# Substitutions in a minibinder against SET and MYND domain containing 3

The target was SET and MYND domain containing 3 (SMYD3), from Laurasiatheria.

Target sequence: MDADMLTGDEQVWKEVQESLKKIEELKAHWKWEQVLATCQTIISSNSERLPDINIYQLKVLDCAMDACINLGLLEEALFYGIRTMEPYRIFFPGSHPVRGVQVMKVGKLQLHQGMFPQAMKNLRLKNVMPTSEPPEGAQPGGPTARP

Starting binder sequence: PVSPEELEAARGFLEAFKKEFAGDPEKEEWFDKIEKALNAGDAEEFKRLFIEFLDEFEEELKKQAQQ

Folding the sequences together gives this model.
């Protein structure tokens, strides 16, 4: 089944897009418990209807990961963070700085949890340096990633 | 605890960072501290210092991500 950056039911991802406005407001006021609860609701209700490569689903996973980090829920944060790795590789190929930040966050979570070999693999320079290797085949005009 | 194979991999990883940031005194100072922990076999100090370095480096990447 083929997918693009706005994959899934349009009504569903438009509802997620609207929910992200509330999530961003809560996040701006450091209401991390409410951010997480809202994200968890969206993720669980959309588990079969929006793939993680849908840009709005990905933004929700990001917010859930950040909320978990701020609440000290490091295992749950890593669960969401791992789910973002392949979509970030697709949307931000090569050494893109947006992907570098995400990989850095996941690598630190792995280090905190004693997953040293996985962290070292994740934190290799080609995954985190924005200019260490030119991105051949970078997709111009890819999905807007910035919240 | 870190096995001898993991220490070898960490040293190779650190050497790659040292090469990439040669000439940057702030990062060279970080790598000196991290290398001392590796040489002492102090896995907890290595982890602590590496995470602190990554916190600093992440902030630099965030600036680049905003263009």
């Amino acid at each position: 089944m083929d997918a693009d950056m706005l994959t899934g039911d349009e009504q569903v991802w438009k509802e997620v897009q609207e929910s992200l406005k509330k999530i961003e407001e809560l996040k701006a006021h450091w209401k991390w418990e409410q951010v997480l609860a809202t994200c968890q609701t969206i993720i669980s209700s959309n588990s079969e209807r929006l793939p993680d490569i849908n840009i709005y689903q990905l933004k929700v996973l990001d917010c859930a990961m950040d909320a978990c980090i701020n609440l000290g829920l490091l295992e749950e944060a890593l669960f969401y963070g791992i789910r973002t790795m392949e979509p970030y590789r697709i949307f931000f190929p090569g050494s893109h700085p947006v992907r570098g930040v995400q990989v850095m966050k996941v690598g630190k979570l792995q280090l905190h949890q004693g997953m040293f070999p996985q962290a070292m693999k994740n934190l290799r320079l080609k995954n985190v340096m924005p200019t260490s290797e030119p991105p051949e085949g970078a997709q111009p005009g890819g999905p807007t990633a910035r919240p | 605890p870190v096995s001898p194979e993991e220490l070898e991999a960490a040293r190779g990883f650190l050497e790659a960072f040292k090469k990439e940031f040669a000439g940057d005194p702030e990062k060279e100072e970080w790598f000196d501290k991290i290398e001392k922990a590796l040489n002492a076999g102090d896995a907890e100090e290595f982890k602590r210092l590496f995470i602190e370095f990554l916190d600093e480096f992440e902030e630099e990447l965030k600036k680049q991500a905003q263009q």

All structures and binding outcomes described here were predicted by computation, and none was measured.

1. The first mutant combined E6→I, L54→V and Q64→I in the starting binder. E6, on helix 1, had touched target F116 and P117. On helix 3, L54 had lain against target M104, K108 and L123, and Q64 against target P97. The predicted effect was negative. The mutant could not be placed reliably on the target, so its contacts were unknown. Valine is shorter than leucine and less suited to a helix, but any of the three substitutions could have been responsible.

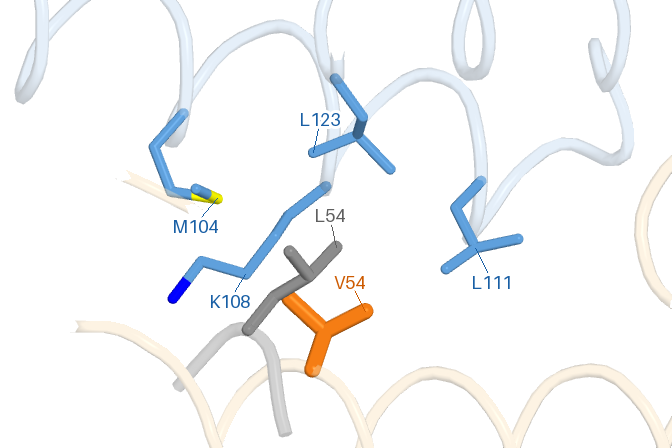
Binder L54→V near target M104, K108, L111 and L123, with the old side chain in gray, the new one in orange and target residues in blue. Here and below, any dashes link polar atoms that lie close in one sampled model; some don't hold up in repeat predictions, and the text doesn't count them.

2. With the starting design still the parent, L54→D was tested alone, replacing the leucine that met target M104, K108 and L123. This had a strongly negative predicted effect, and no dependable binding mode emerged. Although target K108 offered a positive charge nearby, the methionine and leucine probably called for a nonpolar partner. Burying a short carboxylate there would cost it its water with little compensation.

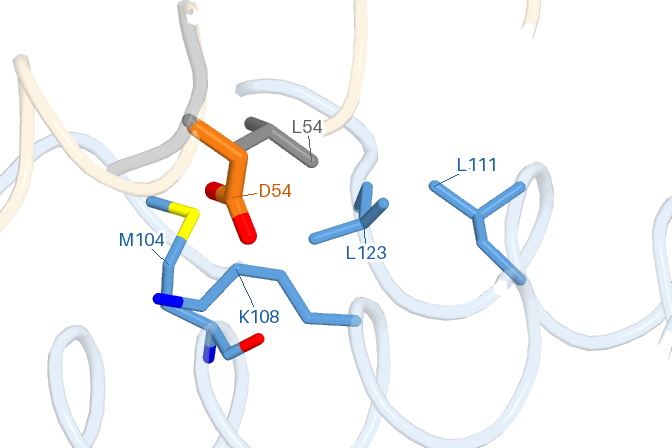
Binder L54→D, superimposed on the parent's pose, with target M104, K108, L111 and L123.

3. F17→L, L61→A and A65→E were made together. In the parent, F17 of helix 1 rested on target L125, while on helix 3 L61 touched target G100, M104 and P130 and A65 touched target P97. The predicted effect was strongly negative, and the position of the binder became uncertain. Shrinking two hydrophobic side chains and adding a charge beside a proline plausibly removed too much nonpolar contact, though the individual costs could not be separated.

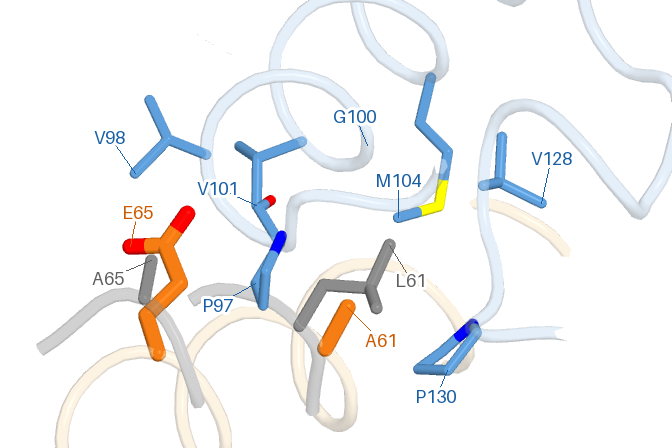
Binder L61→A and A65→E with target P97, V98, G100, V101, M104, V128 and P130.

4. The next mutant carried E20→V, E58→F and A65→M. Binder E20 had touched target M129, and A65 target P97. E58, on helix 3, had lain along target V101 and M104 and formed a salt bridge with target K108. A large negative effect was predicted, again without a trustworthy model of the complex. Phenylalanine could not have kept the salt bridge, which was one possible cause among the three substitutions.

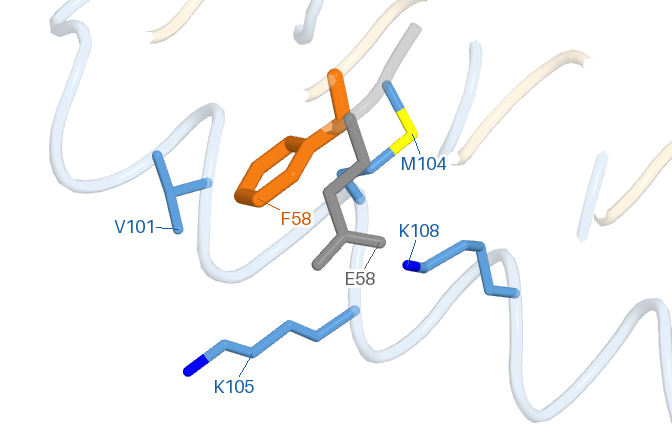
Binder E58→F with target V101, M104, K105 and K108.

5. E20→Y alone replaced the helix 1 glutamate that touched target M129. The predicted effect was neutral, and the parent was retained. The tyrosine kept that contact and also reached target L125 and P135. Its wider reach brought no evident benefit, perhaps because contacts at the rim of an interface remain partly exposed to water.

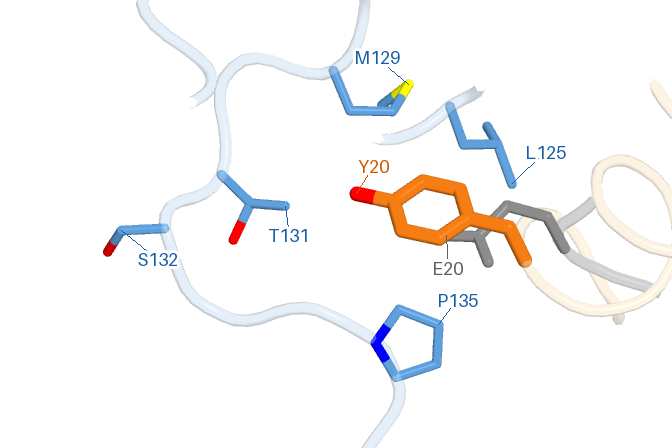
Binder E20→Y with target L125, M129, T131, S132 and P135.

6. E58→Q exchanged an acid for an amide of nearly the same shape, at the binder position that touched target V101 and M104 and paired with target K108. In the prediction, the effect was negative. Glutamine preserved the nonpolar contacts but offered the lysine a hydrogen bond in place of the salt bridge. Since little else changed, the charge itself appeared to matter.

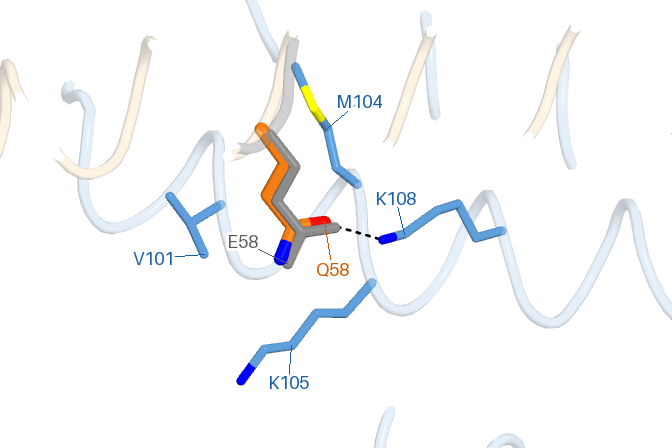
Binder E58→Q with target V101, M104, K105 and K108.

7. E58→L put a hydrocarbon side chain at the same site, beside target V101, M104 and K108. Its predicted effect was negative too. Leucine touched target V101, M104 and K105 but had no bond to K108, and binder L61 lost contact with target G100 and P130. Nonpolar contact apparently could not make up for the missing ion pair.

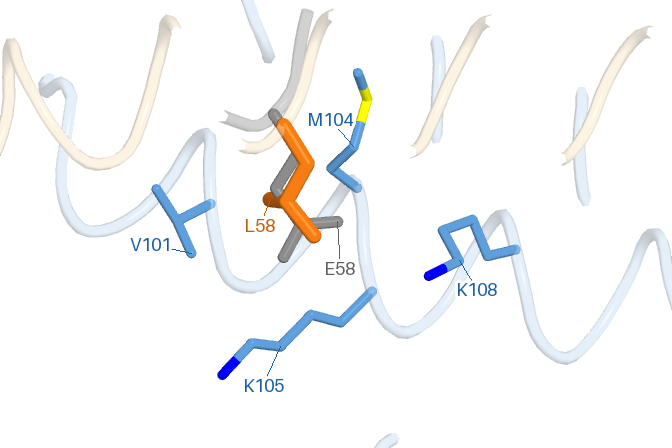
Binder E58→L with target V101, M104, K105 and K108.

8. E58→R reversed the charge of the binder residue paired with target K108. The predicted effect was strongly negative, and the binder had no well-defined placement. Repulsion from target K105 and K108 was the likely reason. Removing the negative charge had been costly, and reversing it cost more.

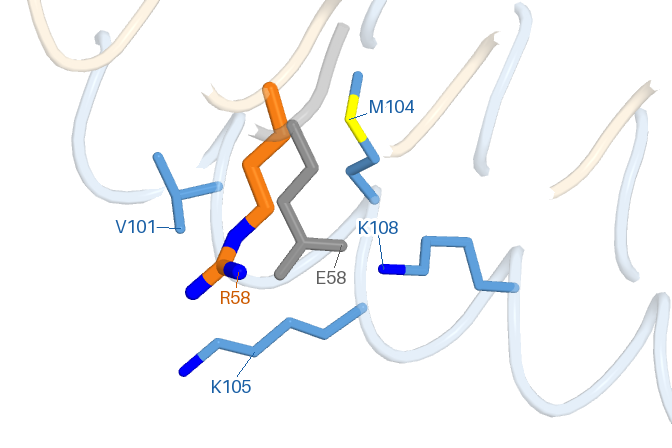
Binder E58→R with target V101, M104, K105 and K108.

9. K47→A was combined with Q66→G. Binder K47, on helix 3, had only grazed target L111, and Q66, in the terminal loop, had no lasting contact with the target. The predicted effect was positive, and this mutant became the parent. A47 settled against target L111 and F116, G66 stayed clear of the interface, and binder E6 lost its contact with target F116. A small nonpolar residue probably suited this hydrophobic patch better than a long charged one, although a contribution from the glycine was not excluded.

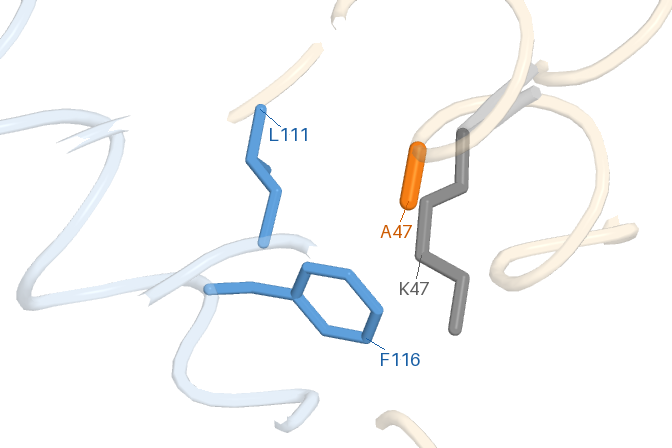
Binder K47→A with target L111 and F116.

10. In the new parent, F31→L was paired with the reversion A47→K. F31, on binder helix 2, had no regular target contact, whereas A47 touched target L111 and F116. The pair had a negative predicted effect. L31 remained off the interface, and the lysine merely brushed target L111 and H112. Binder I51 lost target K108, while binder E6 regained target F116 and binder A9 and F50 met target M120. The result agreed with a preference for alanine at position 47, but F31→L might also have disturbed the binder's own fold.

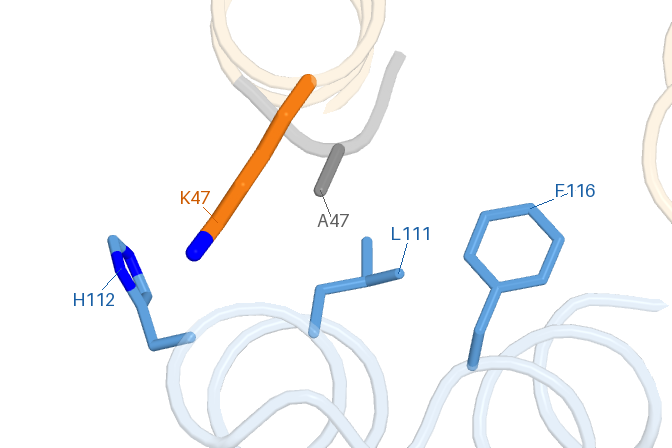
Binder A47→K with target L111, H112 and F116.

11. E20→V and F21→V altered neighboring residues of helix 1. In the parent, E20 touched target L125 and M129, and F21 touched target M129. The predicted effect proved strongly negative. V20 kept the glutamate's contacts, but V21 no longer reached the target. Elsewhere, binder F50 traded target L123 for M120, and binder F13 and Q64 gained target R124 and P97, respectively. Loss of the aromatic ring was a plausible cause, as was the strain of adjacent β-branched residues in a helix.

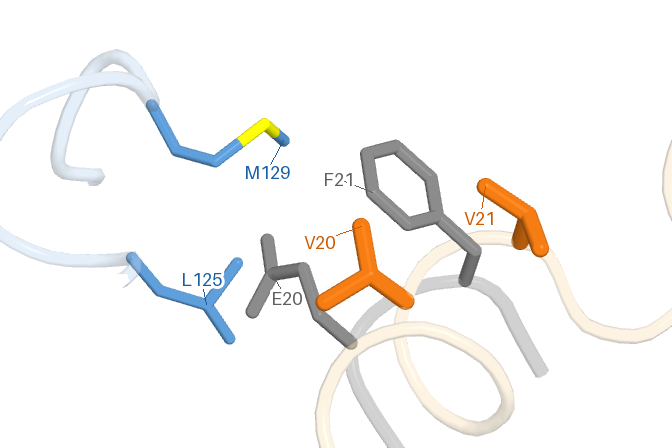
Binder E20→V and F21→V with target L125 and M129.

12. F13→I replaced the helix 1 ring that lay against target M120 and L123. A positive effect was predicted, and the mutant was adopted as the parent. Isoleucine kept both contacts and added target R124. Binder E6 and A10 now touched target F116 and binder F46 touched target M120, while binder A47 lost target F116 and binder F50 lost target L111. The smaller side chain, still hydrophobic, may have let helix 1 sit more snugly on the target.

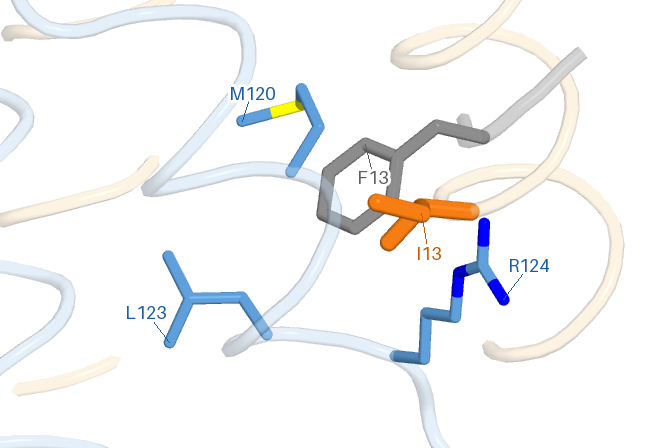
Binder F13→I with target M120, L123 and R124.

13. F21→M and E58→D followed. Binder F21 had rested on target M129, and E58 had touched target V101, M104 and K105 while forming its salt bridge with K108. Together they had a strongly negative predicted effect. M21 still met target M129, but D58 retained only target M104, and binder I13 lost target L123. Aspartate has the charge of glutamate but is one methylene shorter, and it apparently could not reach the lysine. The methionine may have added to the cost.

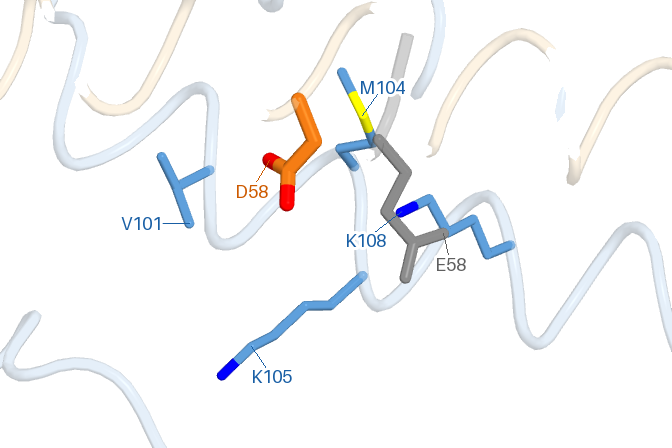
Binder E58→D with target V101, M104, K105 and K108.

14. A9→E, F17→Y and F57→V were introduced together. On helix 1, A9 had made only marginal contact with target M120, and F17 had lain against target L125 and V128. On helix 3, F57 had touched target M104 and M129. The predicted effect was positive, making this mutant the parent. E9 formed a salt bridge with target R124. Y17 stayed on target L125 and made a hydrogen bond to the backbone of target L123, while V57 kept only target M104. Binder L61 gained target V101 and V128, binder F50 gained target M120, and binder I13 lost target L123. The new polar bonds and the repacking around helix 3 were all plausible contributors, and none was tested alone.

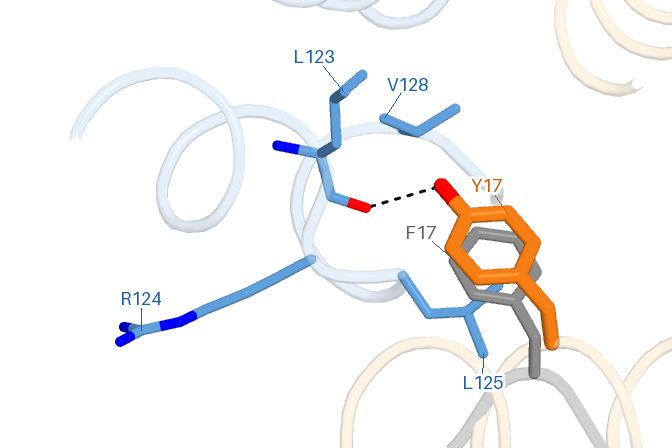
Binder F17→Y with target L123, R124, L125 and V128.

15. F21→E and L54→Q put polar residues where the binder had touched target M129 and target M104, K108 and L123, respectively. For this mutant the predicted effect was negative. E21 scarcely reached the methionine. Q54 kept the leucine's neighbors, but binder L61 lost target V101 and M104. An amide can occupy much the same space as leucine without supplying its hydrophobic surface, so either substitution could have weakened the predicted binding.

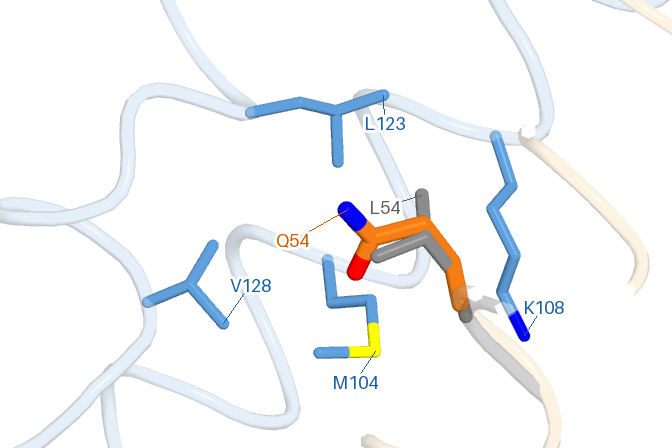
Binder L54→Q with target M104, K108, L123 and V128.

16. Another mutant combined F21→Y, L54→E and A65→Y. In the parent, F21 touched target M129, L54 touched target M104, K108 and L123, and A65 touched target P97 and V98. The predicted effect was strongly negative, and the binder shifted on the target. Neither tyrosine held a contact, and E54 kept target M104 and K108 but lost L123. Binder A16 and Y17 left target L125, and the Y17 hydrogen bond disappeared. New contacts from binder I13, A43 and F50 did not compensate. As with aspartate, an acid at position 54 probably suited the site poorly, although the added bulk at 21 and 65 may also have displaced the binder.

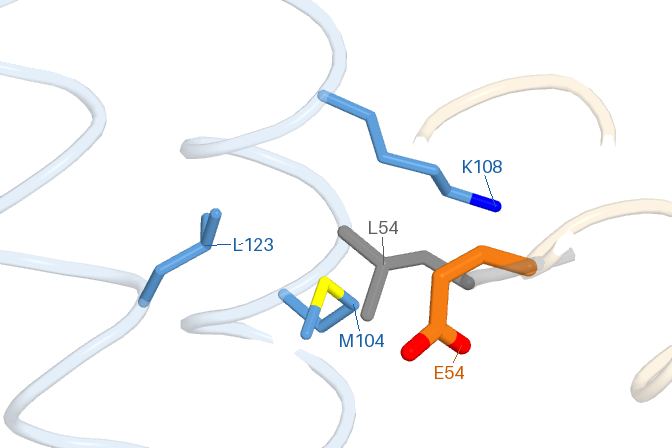
Binder L54→E with target M104, K108 and L123.

17. L61→D replaced the helix 3 leucine that lay among target G100, V101, M104, V128 and M129. The predicted effect was negative, and the parent was kept. Aspartate made no persistent target contact. The losses extended along the helix, as binder F50, V57 and E58 parted from target M120, M104 and K105, respectively. The leucine had probably anchored this end of the helix in a nonpolar site that offered nothing to a carboxylate.

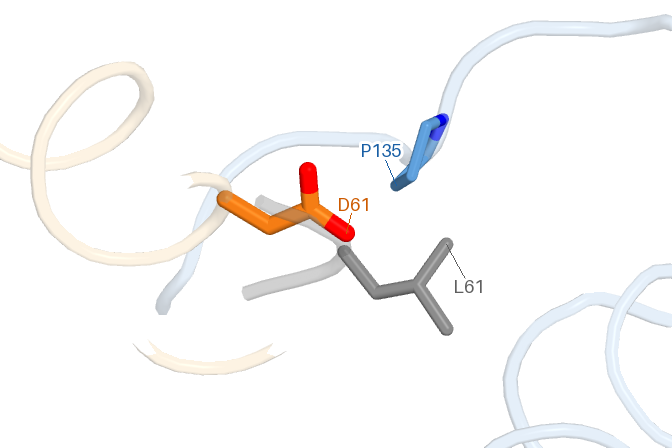
Binder L61→D, with the parent superimposed on the mutant's pose and target P135 shown.

The best design overall was mutant 14, which carried A9→E, F13→I, F17→Y, K47→A, F57→V and Q66→G. Relative to the starting binder, their combined predicted effect was strongly positive, and the interface was modelled with confidence.

Final binder sequence: PVSPEELEEARGILEAYKKEFAGDPEKEEWFDKIEKALNAGDAEEFARLFIEFLDEVEEELKKQAGQ

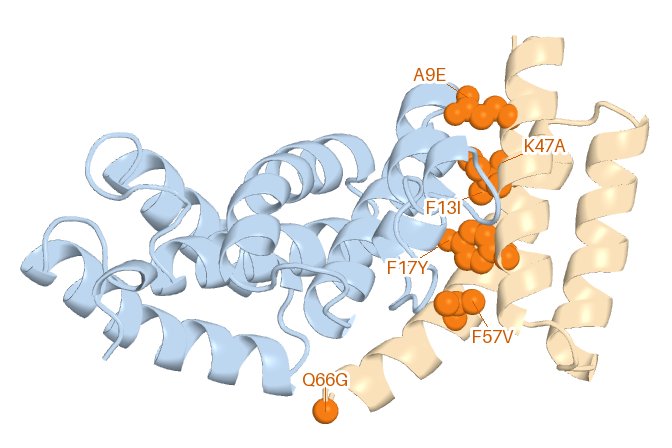
The final complex, with the target in pale blue, the binder in pale orange and side chains that differ from the start as orange spheres.

The predictions favored a largely hydrophobic face on binder helices 1 and 3, supported by well-placed acids. On helix 3, they favored leucine at 54, against target M104, K108 and L123, and at 61, against target V101, M104, V128 and M129. Position 58 needed both the charge and the length of glutamate to pair with target K108. Alanine appeared to suit position 47, beside target L111. Binder F46, F50, I51 and D55 also contacted the target but were never varied.

On helix 1, isoleucine was favored over phenylalanine at 13, against target M120 and R124. Glutamate at 9, paired with target R124, and tyrosine at 17, bonded to the backbone of target L123, were favored as a group with valine at 57 on helix 3. Position 20 tolerated tyrosine without gain. Every mutant that replaced binder F21 or A65 fared worse, though always with other substitutions present. The predictions argued most clearly against aspartate at 54 or 61 and against removing or reversing the negative charge that faced target K108.